Researcher: What are the two sequences?

Modeller: The target is a pentatricopeptide repeat-containing protein from *Rubus argutus*, perhaps one domain of it. The binder is a nanobody, and its starting sequence is the first parent.

Target: MKDLDCKANTVTYNVLMQMFAESKSTDMVLKLKKEMDENEVEPNGNTYKVLISMYCAMGHWNNAYKFCREMIEEKCLKPSMPVYEMVLKQLRKAGQLRKHEELVETMVDRGFATRPLAV
Starting nanobody: DVQLVESGGGLVQPGGSLRLSCAASGRTISNDLMGWFRQAPGKEREFVVAILGNFIFDDAVSLEGRFTISRDNAKNTVYLQINSLRPEDTAVYYCASVSYTPNGGDSDPDFISYWGQGTLVTVSS

The two are predicted to dock like this:
């Protein structure tokens, strides 16, 4: 944001981040997230949906996992079921079985999800 | 039915100026994020500038402040003023909008975006 004293809110950042994510401008998405944090604008579930969806589409499992954990642990936000399943899928595709189980365990412990039945 | 129609492209000389228009129909864009992108031949689409309310978002370092967005809500139109045109500004210029619609009872809110067909700007000596 180049202009001055105006203060953007969470919706402003989310729609900007979505636009840049759709245009594959990952650097701009991250710049906006950093600006959001520096201006103390509180991220919400849609903020993390944009970030996580972008990294999942790129196959970047580590960044998707990192933002999912930040969402849960630092911001105390519940990931939607589609977002949660998207991250789990990326972790499975990457062979990250320990991180997959850690995320399931965290979600179950927080009451956000139920553990899948054992085979 | 939402449409964004760009106009005002054409052939211009280096150092000249051009004003592009993006007329919206089917929705009022005064509360949307409106943006301009461009795609040069053989290159990926590139962000130019965007506006949301009174906020303007650009890459002034890369574009050297030569690109200015404005909005006329009475005409449901956004504009792109391009100054000091250079051959590397040759591209198809696209208008885009993003709106945010919470789904209420659904688990995920929706972002709704629209893109125009583009208008060609050619800068030649």
């Amino acid at each position: 944001m180049k202009d001055l004293d105006c203060k953007a809110n969470t919706v402003t950042y989310n729609v900007l981040m979505q636009m840049f994510a759709e245009s594959k401008s990952t650097d701009m998405v991250l710049k906006l997230k950093k600006e959001m944090d520096e201006n103390e604008v509180e991220p919400n579930g849609n903020t993390y949906k944009v970030l996580i969806s972008m990294y999942c589409a790129m196959g970047h499992w580590n960044n998707a996992y990192k933002f999912c954990r930040e969402m849960i642990e630092e911001k105390c936000l519940k990931p939607s079921m589609p977002v949660y399943e998207m991250v789990l899928k990326q972790l499975r595709k990457a062979g990250q079985l320990r991180k997959h189980e850690e995320l399931v365990e965290t979600m179950v412990d927080r009451g956000f999800a139920t553990r899948p039945l054992a085979v | 039915d939402v449409q964004l129609v760009e106009s005002g492209g054409g052939l211009v000389q280096p150092g000249g100026s051009l004003r592009l228009s993006c007329a919206a129909s089917g929705r009022t864009i005064s509360n949307d994020l409106m943006g301009w992108f461009r795609q040069a031949p053989g290159k990926e689409r590139e962000f130019v500038v965007a506006i949301l309310g009174n906020f303007i978002f650009d890459d002034a370092v890369s574009l050297e402040g030569r690109f200015t967005i404005s909005r006329d809500n009475a005409k449901n139109t956004v504009y792109l003023q391009i100054n000091s045109l250079r051959p590397e500004d040759t591209a198809v210029y696209y208008c885009a909008s993003v709106s945010y619609t919470p789904n209420g009872g659904d688990s995920d809110p929706d972002f709704i975006s629209y893109w125009g067909q583009g208008t060609l700007v050619t800068v030649s000596s």

Both chains are numbered sequentially as shown, not by an antibody scheme. All structures and binding effects discussed here are computed predictions; none has been measured.

Researcher: What does the site look like?

Modeller: It is mostly helical. Target residues Val11, Val15, Leu16, Met19 and Phe20 form a greasy surface, with polar Asn14, Gln18, Glu22, Asn46 and Lys49 around it. In the starting model, binder Leu33 (CDR1), Phe57 (CDR2) and Val98 and Phe111 (CDR3) lie against the greasy part. Binder Tyr100 and Pro109 meet Asn46, and Ser113 hydrogen-bonds to Glu22.

Researcher: Take F57T in CDR2 with Y100G, P109D and D110S in CDR3. How does that variant fare?

Modeller: It is predicted to destabilize the complex, so the parent stays. In the parent, Phe57 covers Leu16, Tyr100 contacts Val11 and Asn46 and hydrogen-bonds to Asn46, and Pro109 contacts Asn46 while its backbone hydrogen-bonds to Lys49. Asp110 has no steady contact. The variant cannot be placed reliably, so its new contacts are unknown. Losing two aromatic side chains may contribute, but the four mutations can't be separated.

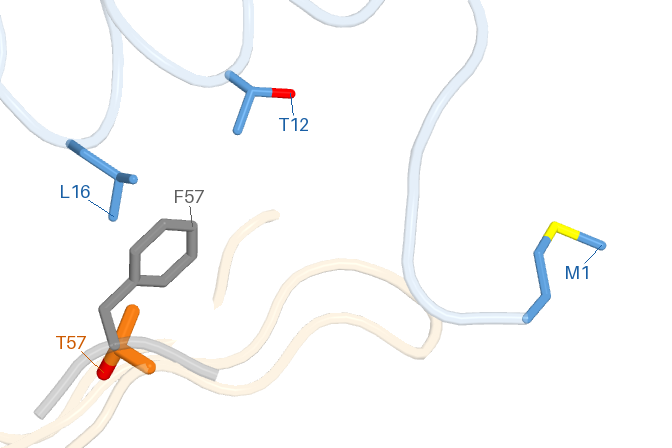
F57T, with the old side chain in gray, the new one in orange and target residues Met1, Thr12 and Leu16 in blue. Throughout, dashed lines are the polar contacts of just the one model drawn; some don't hold up in repeat predictions, and the text doesn't count them.

Researcher: Next, D59L in CDR2 with S113R in CDR3?

Modeller: This pair is computed to be unfavorable, and the parent is kept. Asp59 has no steady target contact beforehand, while Ser113 hydrogen-bonds to Glu22. The variant has no dependable pose. An arginine near Glu22 might look attractive on charge alone, so the contacts don't explain the result.

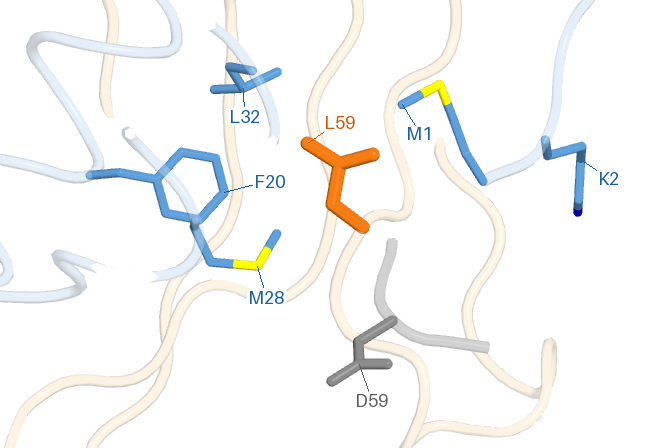
D59L, shown with target residues Met1, Lys2, Phe20, Met28 and Leu32.

Researcher: And L33A with F57T?

Modeller: Predicted to be neutral, so the parent doesn't change. Leu33 touches Val15, Leu16 and Met19; the smaller Ala33 keeps only Val15. Thr57 still reaches Leu16, as Phe57 does. Tyr100 also gains Val15, which may offset some of the lost greasy contact.

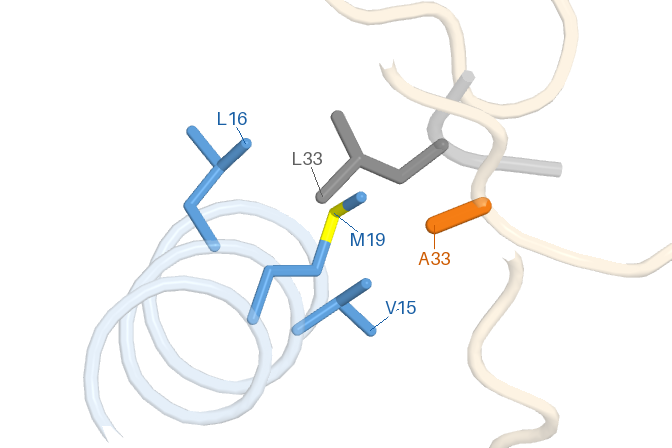
L33A, shown with target residues Val15, Leu16 and Met19.

Researcher: What if L33A and F57T are joined by F55G and Y100R?

Modeller: Predicted affinity decreases, and the parent remains. Phe55 rests on Lys7 in the parent, and Tyr100 makes its contacts with Val11 and Asn46; the variant's own contacts can't be read with confidence. Since L33A and F57T together are neutral, suspicion falls on the two additions. Glycine removes a side chain and arginine brings charge beside Val11, but nothing isolates either.

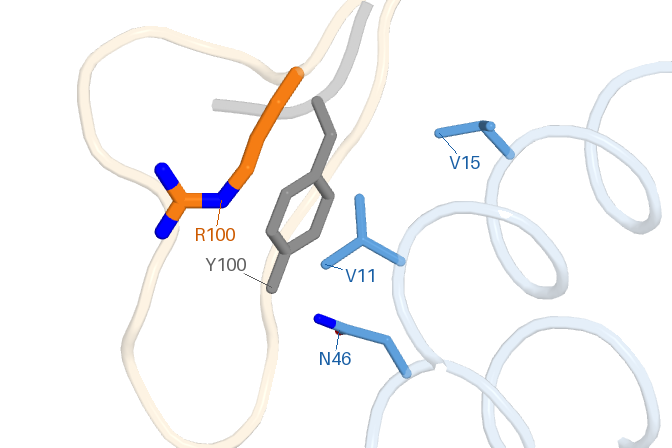
Y100R, with the variant laid onto the earlier design's pose, near target residues Val11, Val15 and Asn46.

Researcher: Now a single mutation in CDR2, G53P?

Modeller: It is predicted to be beneficial, and this variant becomes the parent. Residue 53 has no steady target contact before or after. Its neighbors change instead: Phe55 now meets Leu4 and Thr12, and Phe57 adds Phe20. The benefit therefore appears indirect, through better use of the nearby aromatic side chains.

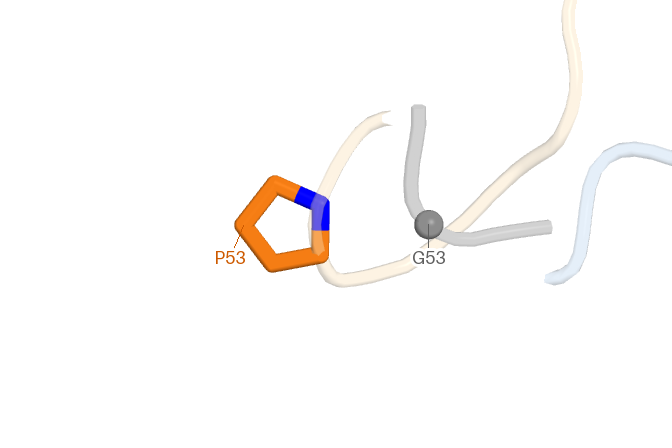
G53P, with no target residue close enough to be drawn.

Researcher: On that parent, F55R, N103T, P109A and S113D?

Modeller: The set is predicted to destabilize the complex, so G53P stays as the parent. Arg55 gives up Leu4 and Thr12 for a salt bridge with Glu35. Asp113 loses the hydrogen bond that Ser113 makes to Glu22, and Ala109 loses a slight contact with Lys49. Residue 103 has no steady contact either way. The binder also shifts, with Leu33 leaving Met19 and Phe57 leaving Phe20, while Leu52 gains Ala8 and Asp59 gains Met28. Like charges at Asp113 and Glu22 may hurt, though the mutations came together.

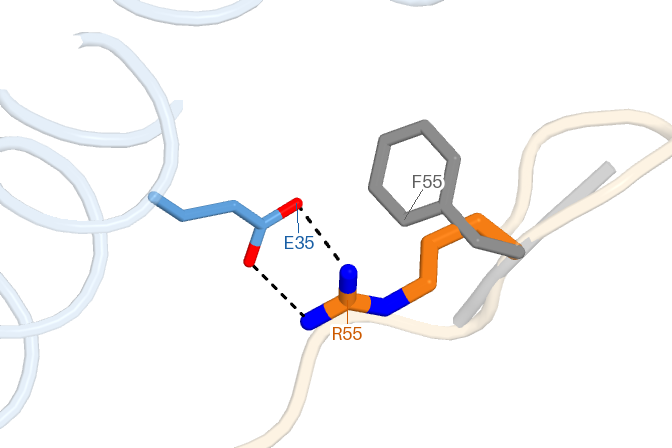
F55R, with the old binder laid onto the new pose, near target residue Glu35.

Researcher: L52F, also in CDR2?

Modeller: This one is computed to be strongly unfavorable; the parent holds. Leu52 makes only slight contact with Val15 and Leu16, and the phenylalanine variant has no trustworthy pose. The larger ring may simply be too big for this spot.

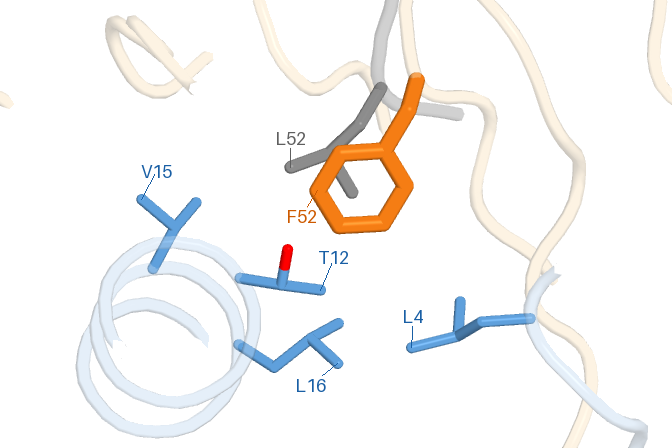
L52F, shown with target residues Leu4, Thr12, Val15 and Leu16.

Researcher: N54A, two positions along?

Modeller: Predicted to be highly deleterious, leaving the parent in place. Asn54 only grazes Cys6, and the variant isn't placed reliably. So slight a contact doesn't explain so large a drop.

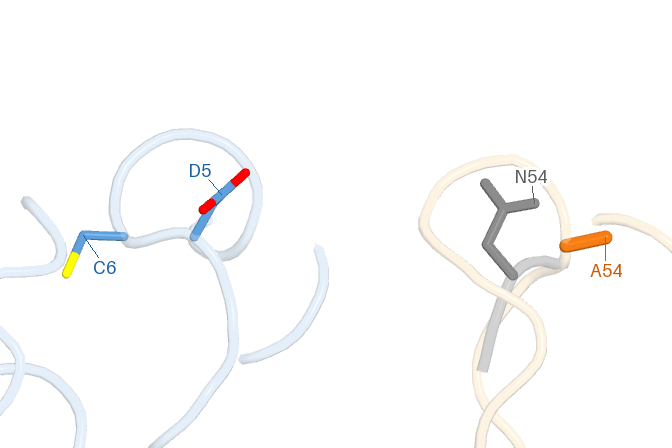
N54A, shown with target residues Asp5 and Cys6.

Researcher: Does N54I, with a bigger side chain, behave differently?

Modeller: No, predicted affinity again decreases sharply, and the parent is unchanged. The same slight contact with Cys6 is at stake, and again no pose can be trusted. Alanine and isoleucine differ in size but are both nonpolar, so the polar side chain of Asn54 may matter in a way the contacts don't show.

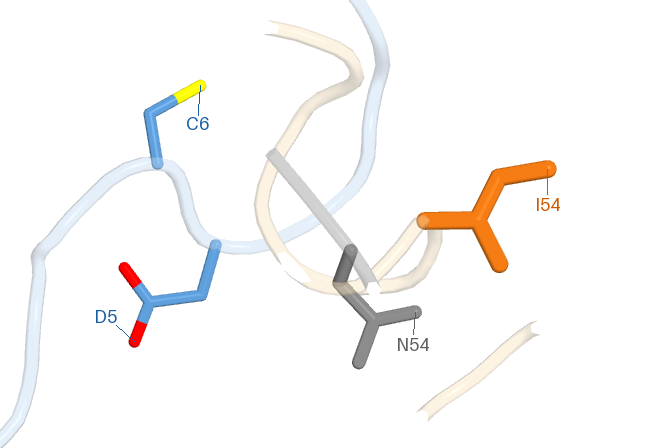
N54I, shown with target residues Asp5 and Cys6.

Researcher: Try L33V in CDR1 with S99N in CDR3.

Modeller: The pair is predicted to stabilize the complex by a large margin, and it becomes the parent. Val33 keeps Val15 and Met19 but drops Leu16, which Leu52 now covers. Asn99 lightly meets Val15, where Ser99 had no steady contact. Elsewhere, Tyr100 gains a hydrogen bond to Asn14 and Asp108 one to the target's Ser80. The slightly smaller Val33 may suit the packing better, but the two mutations share the credit.

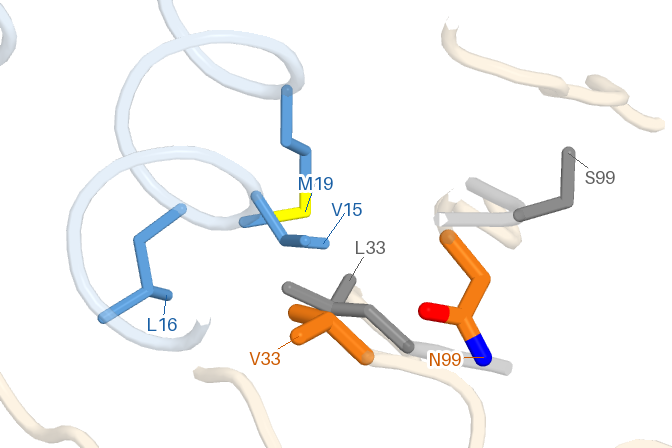
L33V and S99N, shown with target residues Val15, Leu16 and Met19.

Researcher: Y100V alone on this parent?

Modeller: It is computed to be very unfavorable, so the parent stays. Tyr100 sits against Val11, Val15 and Asn46 and hydrogen-bonds to Asn14. Valine has neither the aromatic ring nor a polar group to replace that bond, a likely reason for the loss in this setting. The variant's pose is unreliable.

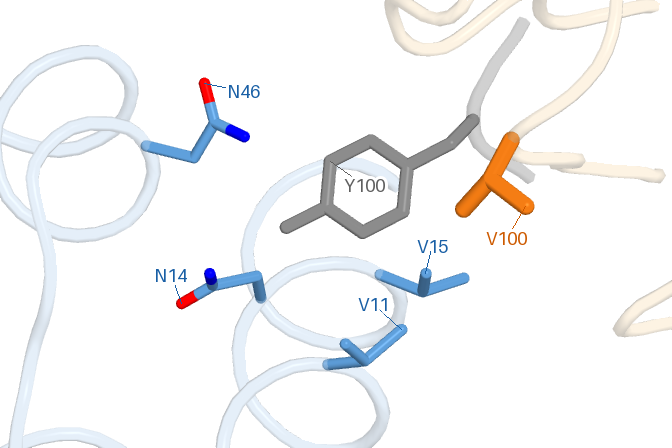
Y100V, shown with target residues Val11, Asn14, Val15 and Asn46.

Researcher: What about V98G with D108K?

Modeller: Predicted affinity falls a long way, and the parent is retained. Val98 lies against Val15, Gln18 and Met19, while Asp108 hydrogen-bonds to Ser80. The variant can't be placed with confidence. Glycine removes the greasy side chain and lysine reverses a charge; either could hurt, and they aren't tested apart.

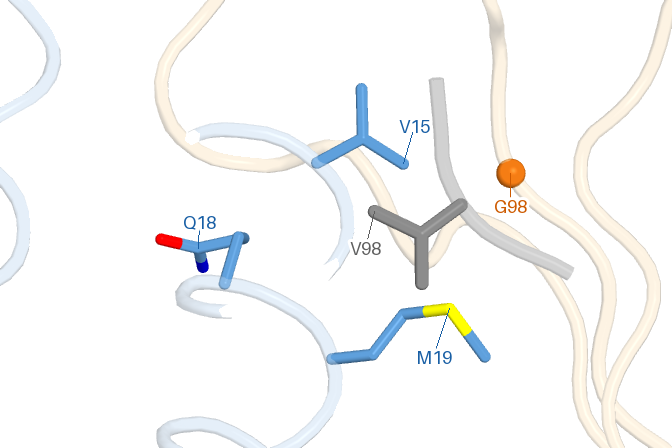
V98G, shown with target residues Val15, Gln18 and Met19.

Researcher: Y100V again, this time with T101V, D108E and P109G?

Modeller: Together they are predicted to be beneficial, and this variant is the new parent. Val100 has only light contact with Val11, Val15 and Asn46, and the bond to Asn14 is gone. Glu108 gives up Ser80 but sits against Asn44 and Gly45; its side chain hydrogen-bonds to the backbone of Gly45 and Asn46, and its own backbone bonds to Asn46. Gly109's backbone also bonds to Asn46. Asp110 loses a salt bridge with Lys49, and residue 101 has no steady contact either way. The new polar contacts may make up for the loss at position 100, but no single mutation earns the credit.

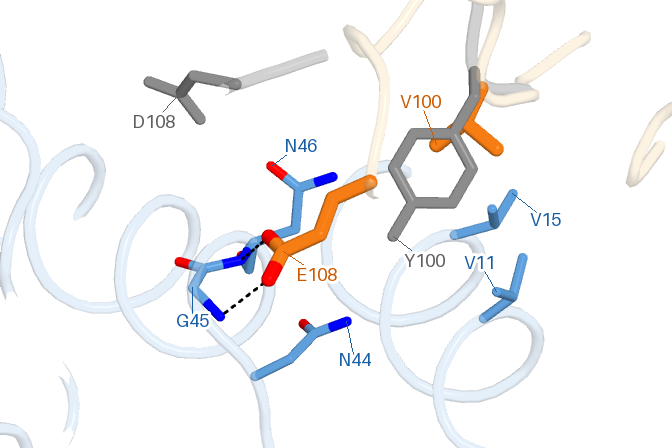
D108E and Y100V, with the old binder laid onto the new pose, near target residues Val11, Val15, Asn44, Gly45 and Asn46.

Researcher: N99R with D110Y?

Modeller: Predicted to be deleterious, so the parent carries on. Both positions keep the same light contacts, 99 with Val15 and 110 with Lys49. The changes are next door: Glu108 gains Lys49 and Ser80 but loses Asn44 and Gly45, including the bond to Gly45's backbone, while Val100 sits more firmly on Val15. With gains and losses mixed, the contacts don't settle the cause.

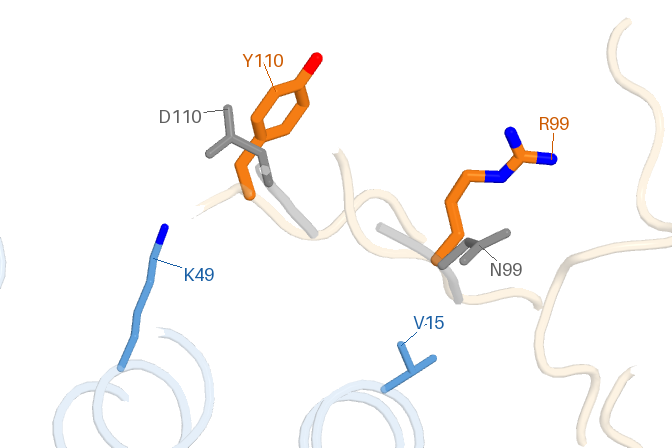
N99R and D110Y, shown with target residues Val15 and Lys49.

Researcher: V33A, F55G, N99G and E108L?

Modeller: This variant is predicted to destabilize the complex severely, and the parent stands. Ala33 loses Met19, Gly55 loses Thr12 and only brushes Leu4, and Gly99 has no steady contact. Leu108 keeps light contact with Asn44 and Asn46 but none of Glu108's hydrogen bonds. The binder shifts too. A nonpolar side chain can't replace glutamate's bonds, which may be part of the cost; the shares can't be divided.

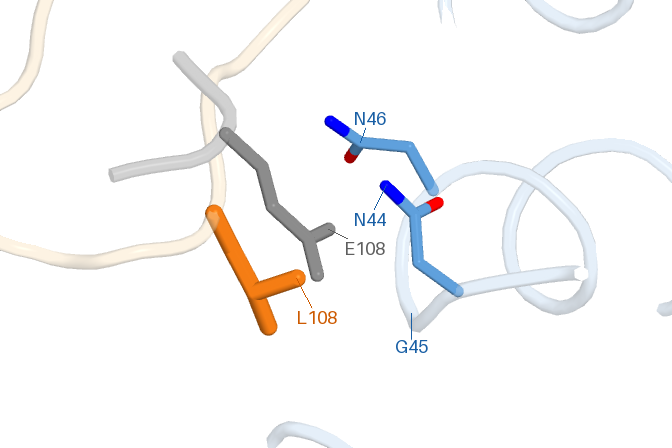
E108L, shown with target residues Asn44, Gly45 and Asn46.

Researcher: Larger aromatics next: F57W and V100F?

Modeller: The combination is computed to be unfavorable, and the parent is kept. Phe57 reaches Met1, Leu4, Leu16, Phe20, Met28 and Leu32; Trp57 keeps only Met1, Leu4 and Phe20. Phe100 sits more firmly on Val11 and Asn46, yet Glu108 loses Asn44 and Gly45. The extra bulk may disturb a good fit, though which mutation is responsible is unclear.

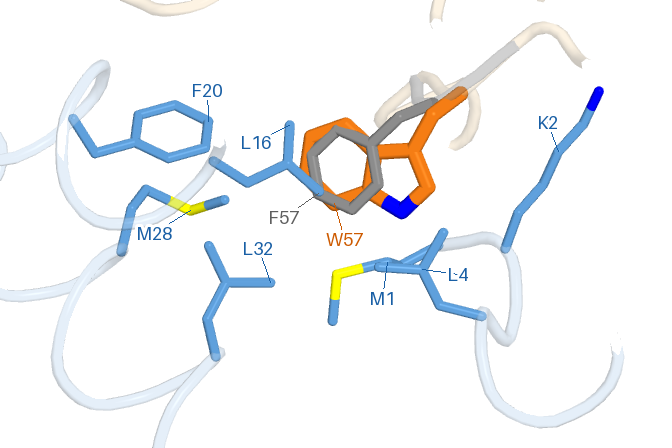
F57W, shown with target residues Met1, Lys2, Leu4, Leu16, Phe20, Met28 and Leu32.

Researcher: And F111P in CDR3?

Modeller: It is predicted to be strongly deleterious, so the parent is unchanged. Phe111 spans Asn14, Val15, Gln18, Asn46 and Val50. Proline is smaller and not aromatic, so it probably can't cover that area, and the variant has no dependable pose.

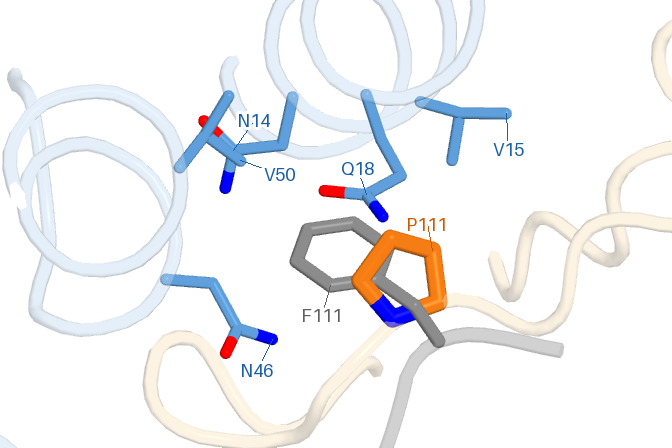
F111P, with the variant laid onto the earlier design's pose, near target residues Asn14, Val15, Gln18, Asn46 and Val50.

Researcher: Which design is best overall?

Modeller: The parent that carries L33V, G53P, S99N, Y100V, T101V, D108E and P109G. Its predicted affinity is far better than the starting design's, and its modelled interface is confident.

Final nanobody: DVQLVESGGGLVQPGGSLRLSCAASGRTISNDVMGWFRQAPGKEREFVVAILPNFIFDDAVSLEGRFTISRDNAKNTVYLQINSLRPEDTAVYYCASVNVVPNGGDSEGDFISYWGQGTLVTVSS

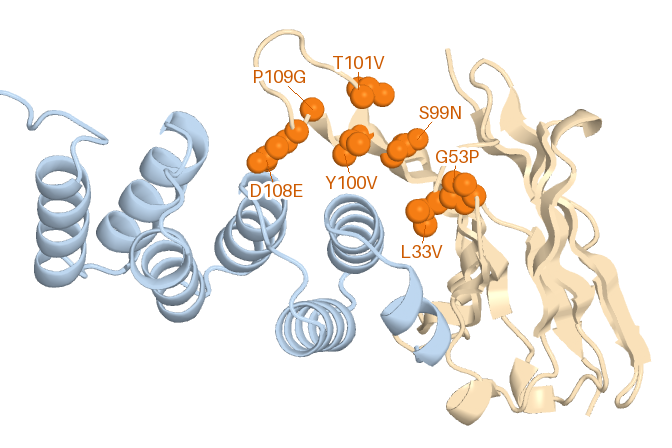
The whole final complex, with the target in pale blue, the binder in pale orange and the side chains that differ from the start as orange spheres.

Researcher: So what does this target want from a binder?

Modeller: The predictions favor greasy side chains of the right size over the helices. Phe111 is the clearest case, since F111P alone costs a great deal. Leucine suits position 52 and phenylalanine there does not. Valine at 33 and 98 and phenylalanine at 55 and 57 serve the best design, though their replacements were only tried in groups, and L33A with F57T was neutral in the starting design.

In CDR2, the predictions favor Pro53, which helps without touching the target, and Asn54, which shouldn't become alanine or isoleucine.

At the polar edge, they favor an acidic side chain at 108, with Glu108 bonding to Gly45 and Asn46; lysine and leucine there appear only in losing groups. Ser113 is best kept beside Glu22, since groups containing arginine or aspartate there also lose. Position 100 depends on its surroundings: valine fails alone but is accepted alongside T101V, D108E and P109G.

The things to avoid are removing greasy contacts, adding bulk where the fit is already close, and judging a residue only by its visible contacts.